User: The target is a DUF4296 domain-containing protein from Hymenobacter: MPPQKLLSKPDFARLLIELHLMESRVDAARLSRDSSVALFEQVKDSLLRSHQTTDSAFQQTYRYYSIHGKDLQEVYDVVIDSLNLRGVRLQGKSPKPAAPRSAPEHLL

The starting nanobody, numbered sequentially like the target: EVQLVESGGGLVKPGGSLRLSCAASGFTISDRRLFWFRQAPGKEREFVSAILAPFYEEYADSVKGRFTISRDNAKNSLYLQMNSLRAEDTAVYYCVTQEVKYGQTPQYWGQGTLVTVSS

Every structure and binding outcome here is computed, not measured.

Assess whether L52A, F55D and V100N damage predicted binding. Binder L52 rests on target D81, S82 and L85, and binder F55 on target K9, P10, E74 and V78, while binder V100 grazes target D77.

Model: They do; predicted binding suffers, and no reliable complex emerges. Shrinking one hydrophobic side chain and charging another probably removes useful packing.

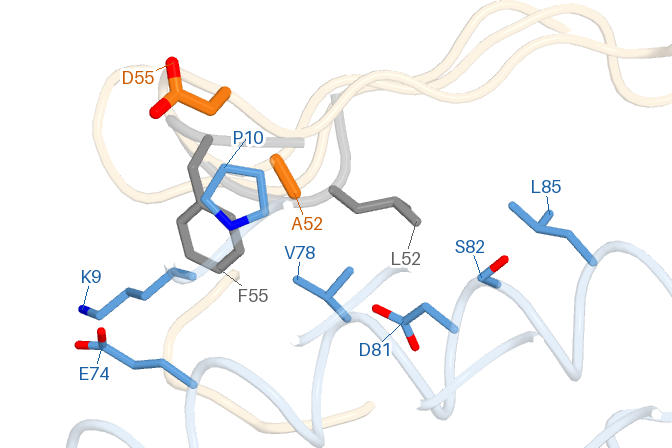
F55D and L52A overlaid on the starting pose, with old side chains gray, new ones orange, and target residues including E74, V78 and L85 blue. Throughout, dashed lines are the polar contacts of just the one model drawn; the text counts only contacts that most of the models share.

User: Is the L52Y, F55Y, Y56F, Q104D variant predicted to bind less well than the incumbent, our best design so far? Binder Y56 covers target P10, A13, R14, I17 and V78; Q104 lacks a steady partner.

Model: Yes, less well by prediction. Its placement is uncertain, so contacts cannot identify the culprit.

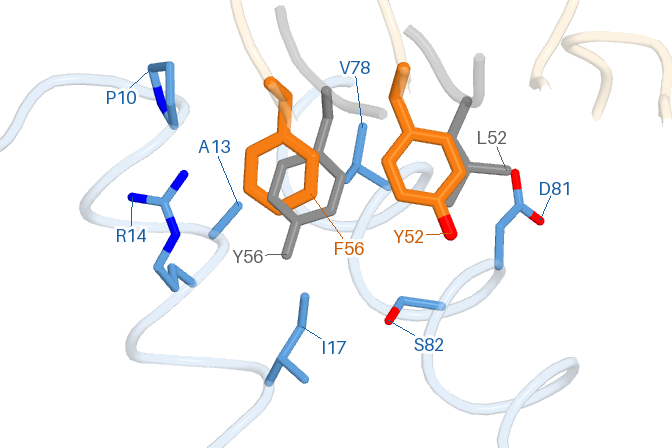
Y56F and L52Y beside target A13, I17, V78 and S82.

User: How does modelled binding shift, if at all, with Y56A, E58H and Y59F? Binder E58 hydrogen-bonds to target S82 and salt-bridges target R86; Y59 makes no lasting contact.

Model: It shifts downward in the prediction, with no dependable pose. Losing both a packing ring and a charge pair could explain that.

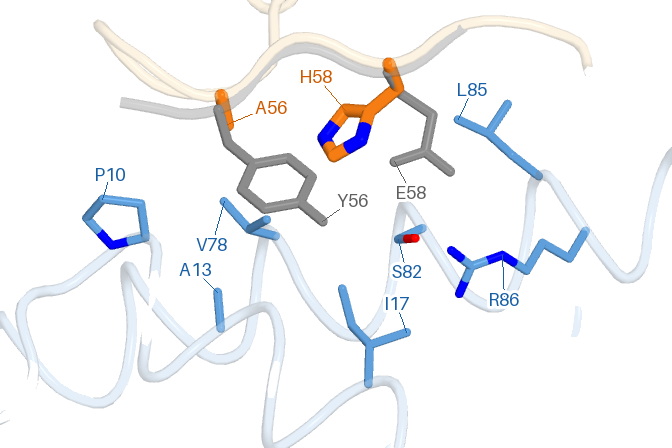
Y56A and E58H overlaid on the incumbent's pose near target I17, S82 and R86.

User: Would F55Y, Y102F and Q104V be expected to give me a better binder? Binder Y102 only brushes target D77.

Model: No, a worse one is predicted, with no settled placement. The added hydroxyl may suit F55's site poorly, but that change isn't isolated.

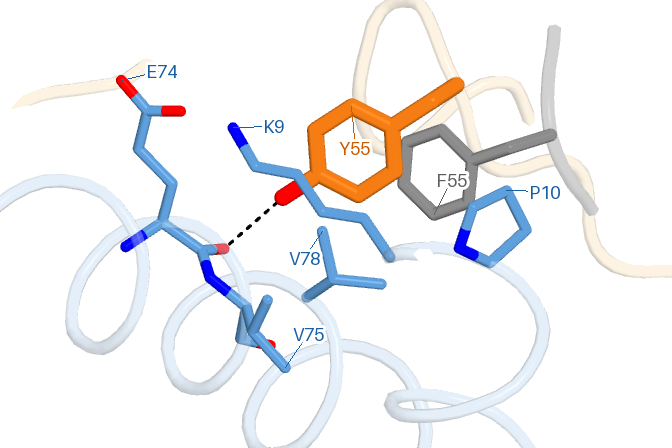
F55Y among target K9, P10, E74 and V78.

User: Does computed binding get worse or better with R33Y, F55T, Y56V and Q104N? Binder R33 lies against target D81 and forms a salt bridge with it.

Model: Worse, the predictions suggest, and the pose is unresolved. Removing two neighbouring rings and a positive charge plausibly leaves too little grip.

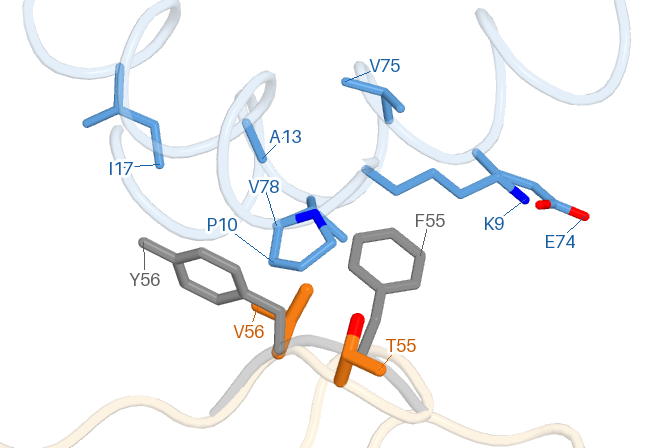
Y56V and F55T overlaid on the incumbent's pose near target P10, I17 and V78.

User: Are L52W, V100H, Y102H and Q104F expected to enhance or reduce affinity? Of these binder residues, only L52 has substantial target contact.

Model: They are expected to reduce it. Tryptophan may be too bulky for leucine's place, though no trustworthy structure supports that guess.

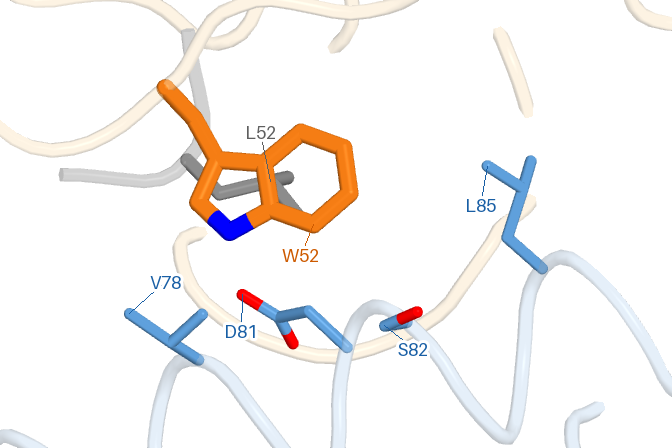
L52W beside target V78, D81, S82 and L85.

User: Assess whether A53S, F55W and E57T damage predicted binding. Binder A53 skims target V78, which F55 also contacts; E57 has no regular partner.

Model: They don't; predicted binding improves, and this variant replaces the starting design as incumbent. Binder W55 keeps phenylalanine's contacts and adds target A13 and V75, while a shifted pose brings binder F35 onto target L85. S53 and T57 gain nothing, so the broader ring covering more nonpolar surface is a plausible but unisolated cause.

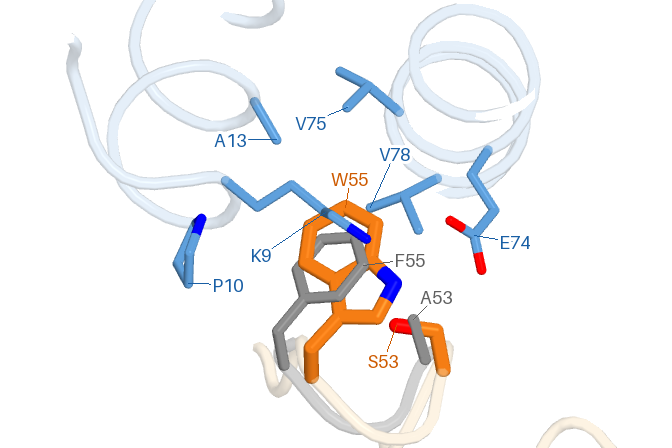
F55W and A53S near target P10, A13, V75 and V78.

User: Is the R33M variant predicted to bind less well than the incumbent? It replaces the arginine paired with target D81.

Model: No, about as well by prediction, so the incumbent stays. Methionine still leans on target D81 without the salt bridge, while binder L52 loses its contact there. A long side chain's packing may matter as much as its charge.

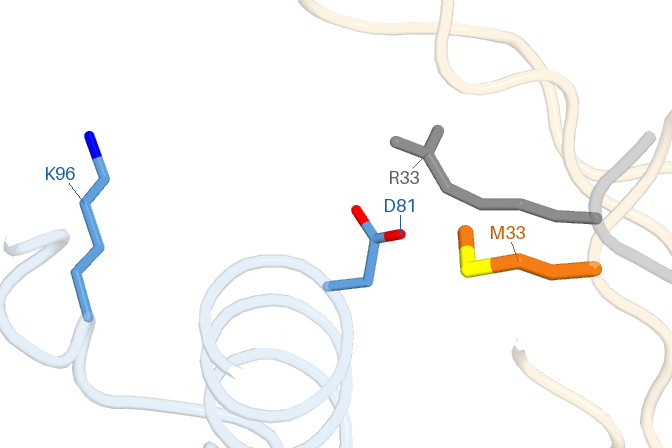
R33M with target D81 and K96.

User: How does modelled binding shift, if at all, with Y56I? The tyrosine now sits against target P10, A13, I17 and V78.

Model: Computed binding shifts sharply downward, with no convincing pose. This lone change suggests that hydrophobicity isn't enough: branched isoleucine probably cannot span the patch as a flat ring does.

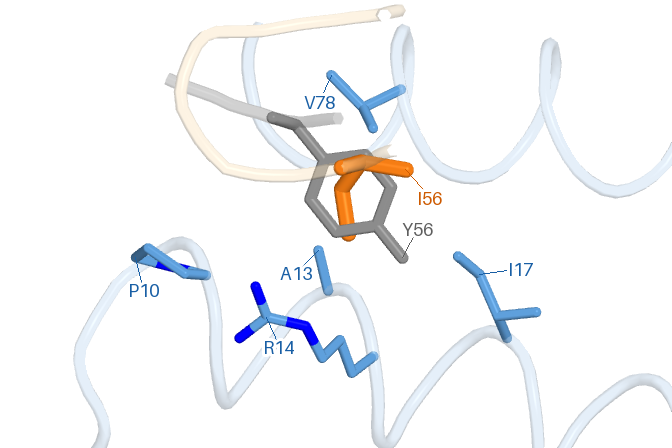
Y56I among target P10, A13, I17 and V78.

User: Would S53F, K101E and G103W be expected to give me a better binder? Binder S53 grazes target V78; the other two make no consistent contact.

Model: No, a far worse one is predicted. Two bulky additions might crowd the interface or distort the loops, but the pose is too uncertain to tell.

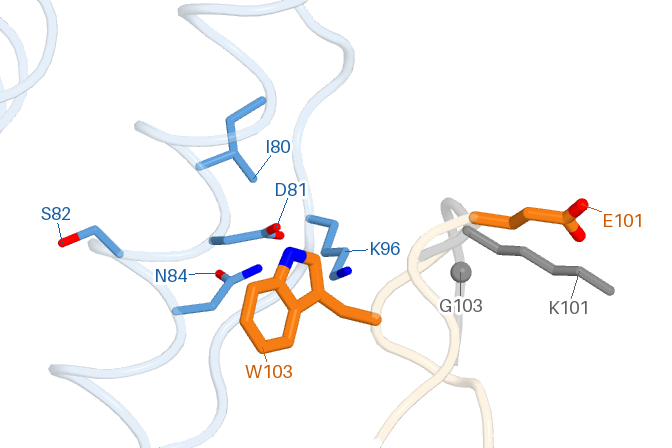
G103W and K101E overlaid on the incumbent's pose near target I80, D81 and N84.

User: Does computed binding get worse or better with R33L, Y56D, E58S and G103V? The first three hold target D81, the patch around V78, and R86, respectively.

Model: Much worse in the modelling, without a credible placement. Removing both salt bridges and putting a charge on a largely nonpolar patch are likely costs.

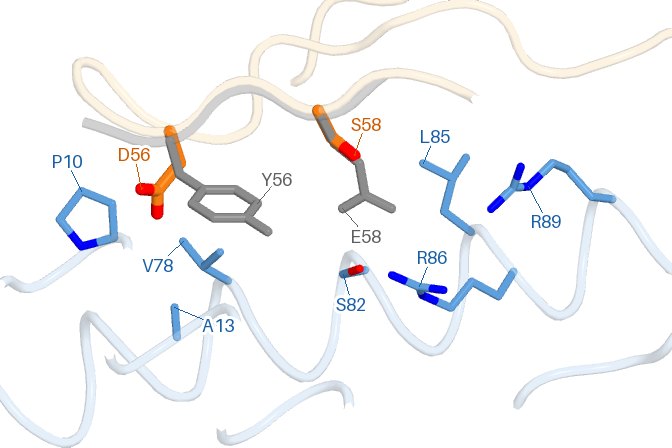
Y56D and E58S overlaid on the incumbent's pose near target V78, S82 and R86.

User: Are A50F, Y56M, Y102Q and G103R expected to enhance or reduce affinity? Binder A50 brushes target L85, and binder Y102 now hydrogen-bonds to target D77.

Model: They are expected to reduce it greatly, and no clear complex forms. Losing the ring at binder position 56 may suffice, judging by Y56I.

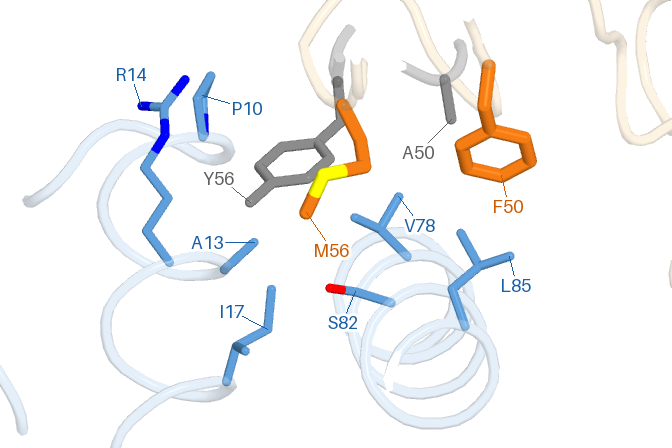
Y56M and A50F beside target A13, I17, V78 and L85.

User: Assess whether W55E damages predicted binding. The tryptophan spans target K9, P10, A13, E74, V75 and V78.

Model: It does; predicted binding suffers badly, and the placement becomes unreliable. Glutamate gives up the broad ring and may also be repelled by target E74.

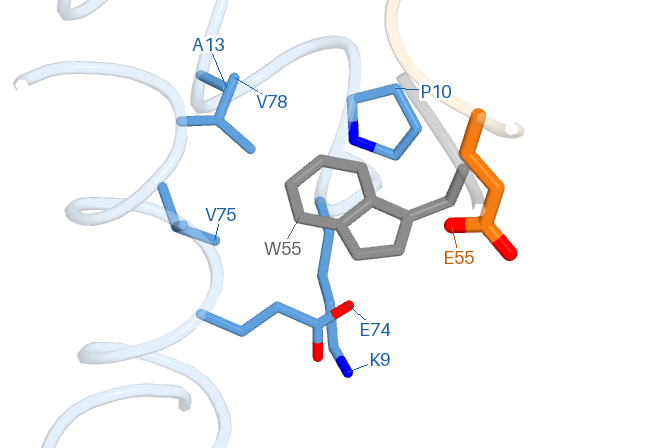
W55E among target K9, E74, V75 and V78.

User: Is the R33K variant predicted to bind less well than the incumbent? This again changes the arginine bridging to target D81.

Model: No, it is predicted to bind better and becomes the incumbent. Lysine keeps the same packing and salt bridge, so the contacts don't explain the gain.

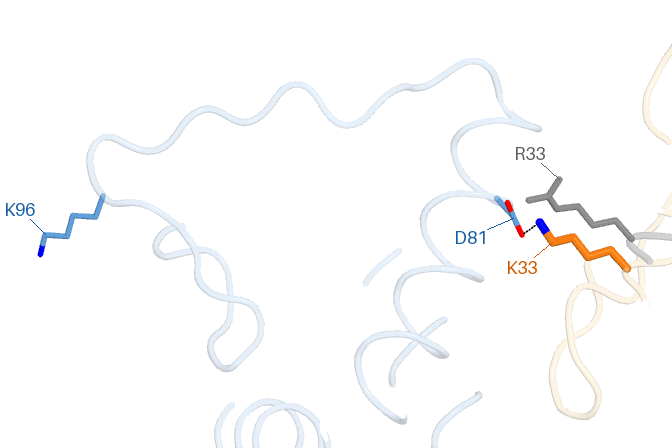
R33K with target D81 and K96.

User: How does modelled binding shift, if at all, with T28P, Y102D, Q104I and Q107D? Among these, only binder Y102 has a steady contact, now with target I80.

Model: Predicted binding hardly shifts, so the incumbent stays. The pose moves, and binder D102 loses its contact while binder I104 settles onto target D81, N84 and L85. The loss and gain may cancel.

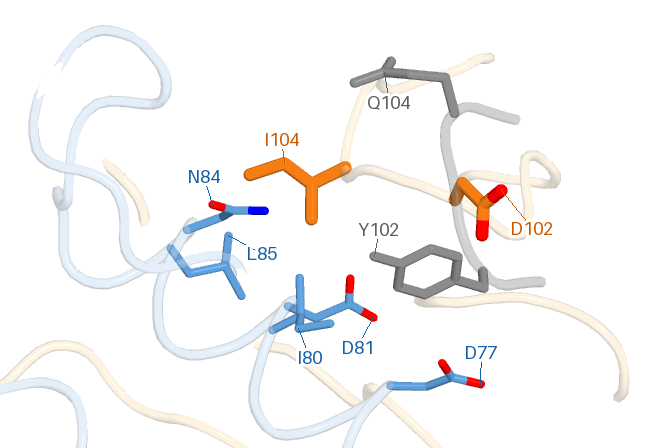
Y102D and Q104I near target I80, D81, N84 and L85.

User: Would K33R, W55F and P106T be expected to give me a better binder? Binder K33 pairs with target D81, W55 covers its broad patch, and P106 has no stable partner.

Model: No, a much worse one is predicted. Binder F55 loses target A13, while binder R33 adds a salt bridge to target D77. Undoing two changes from earlier improvements is the likely cause, and an extra charge pair evidently guarantees nothing.

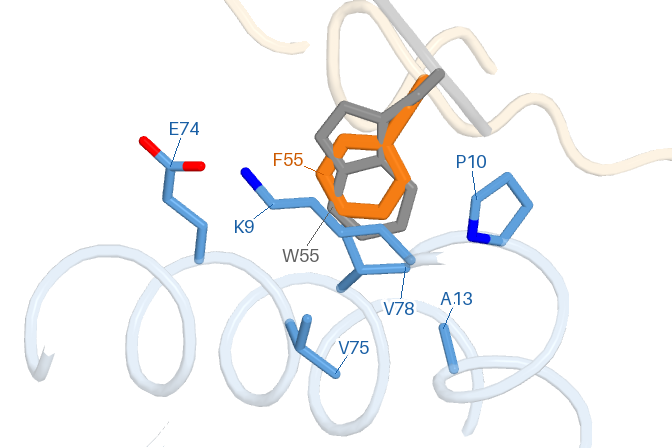
W55F among target P10, A13, V75 and V78.

User: Does computed binding get worse or better with Y56F, Q98R, T105K and P106T? Binder Y56 touches target P10, A13, R14, I17 and V78; the others lack persistent contacts.

Model: Better, by prediction, making this variant the incumbent. Binder F56 keeps all but target P10, and binder R98 salt-bridges target D81. In the shifted pose, binder K33 also pairs with target D77, binder W55 hydrogen-bonds to target E74, and binder T57's backbone hydrogen-bonds to target R14. Positive charge facing the acidic helix probably helps, though no change is isolated.

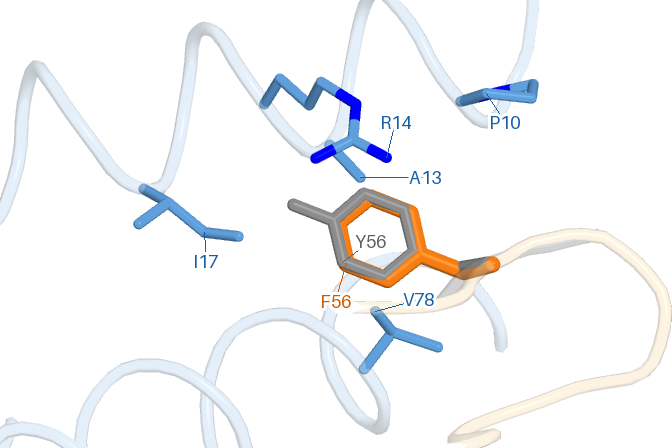
Y56F among target A13, R14, I17 and V78.

User: Are F35Y, L52I and F56I expected to enhance or reduce affinity? Binder F35 meets target L85, L52 meets target V78, D81 and S82, and F56 covers the patch around target I17.

Model: They are expected to reduce it severely, leaving no well-defined pose. F56I echoes the damaging Y56I, although the other changes may contribute.

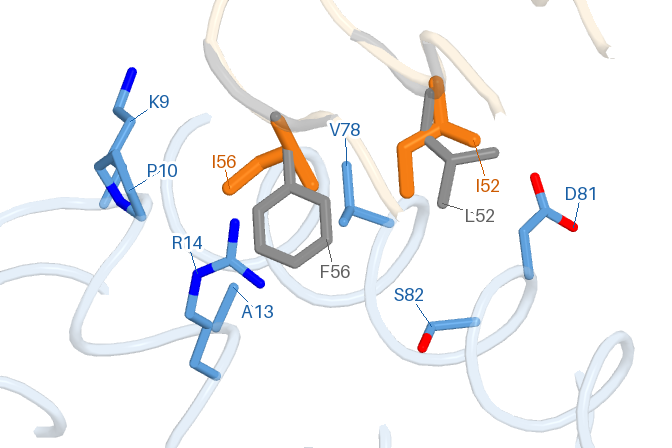
F56I and L52I overlaid on the incumbent's pose near target A13, V78 and S82.

User: Which design is best overall, and what does this target want?

Model: The incumbent carrying R33K, A53S, F55W, Y56F, E57T, Q98R, T105K and P106T is predicted to bind far better than the start, with a confidently modelled interface: EVQLVESGGGLVKPGGSLRLSCAASGFTISDRKLFWFRQAPGKEREFVSAILSPWFTEYADSVKGRFTISRDNAKNSLYLQMNSLRAEDTAVYYCVTREVKYGQKTQYWGQGTLVTVSS

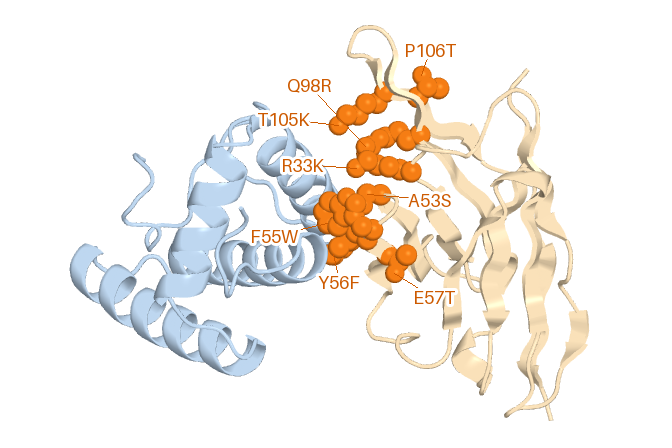
The final complex, with the target pale blue, the binder pale orange and changed side chains as orange spheres.

The predictions favor two aromatic binder residues against the target's helices: tryptophan at 55, and phenylalanine or tyrosine at 56, together covering target P10, A13, I17, V75 and V78. Binder L52 extends this packing, and binder F35 and F47 cover target L85.

Around that core, they favor complementary charges: binder K33 facing target D77 and D81, binder R98 facing target D81, and binder E58 facing target R86. Lysine outperforms arginine at 33, while methionine roughly matches arginine, so charge alone doesn't decide that position.

They most clearly disfavor glutamate at binder position 55 and isoleucine at 56, and every variant lacking either ring fares worse. Replacing binder L52, E58 or G103 also looks best avoided, though that evidence comes only from combined changes.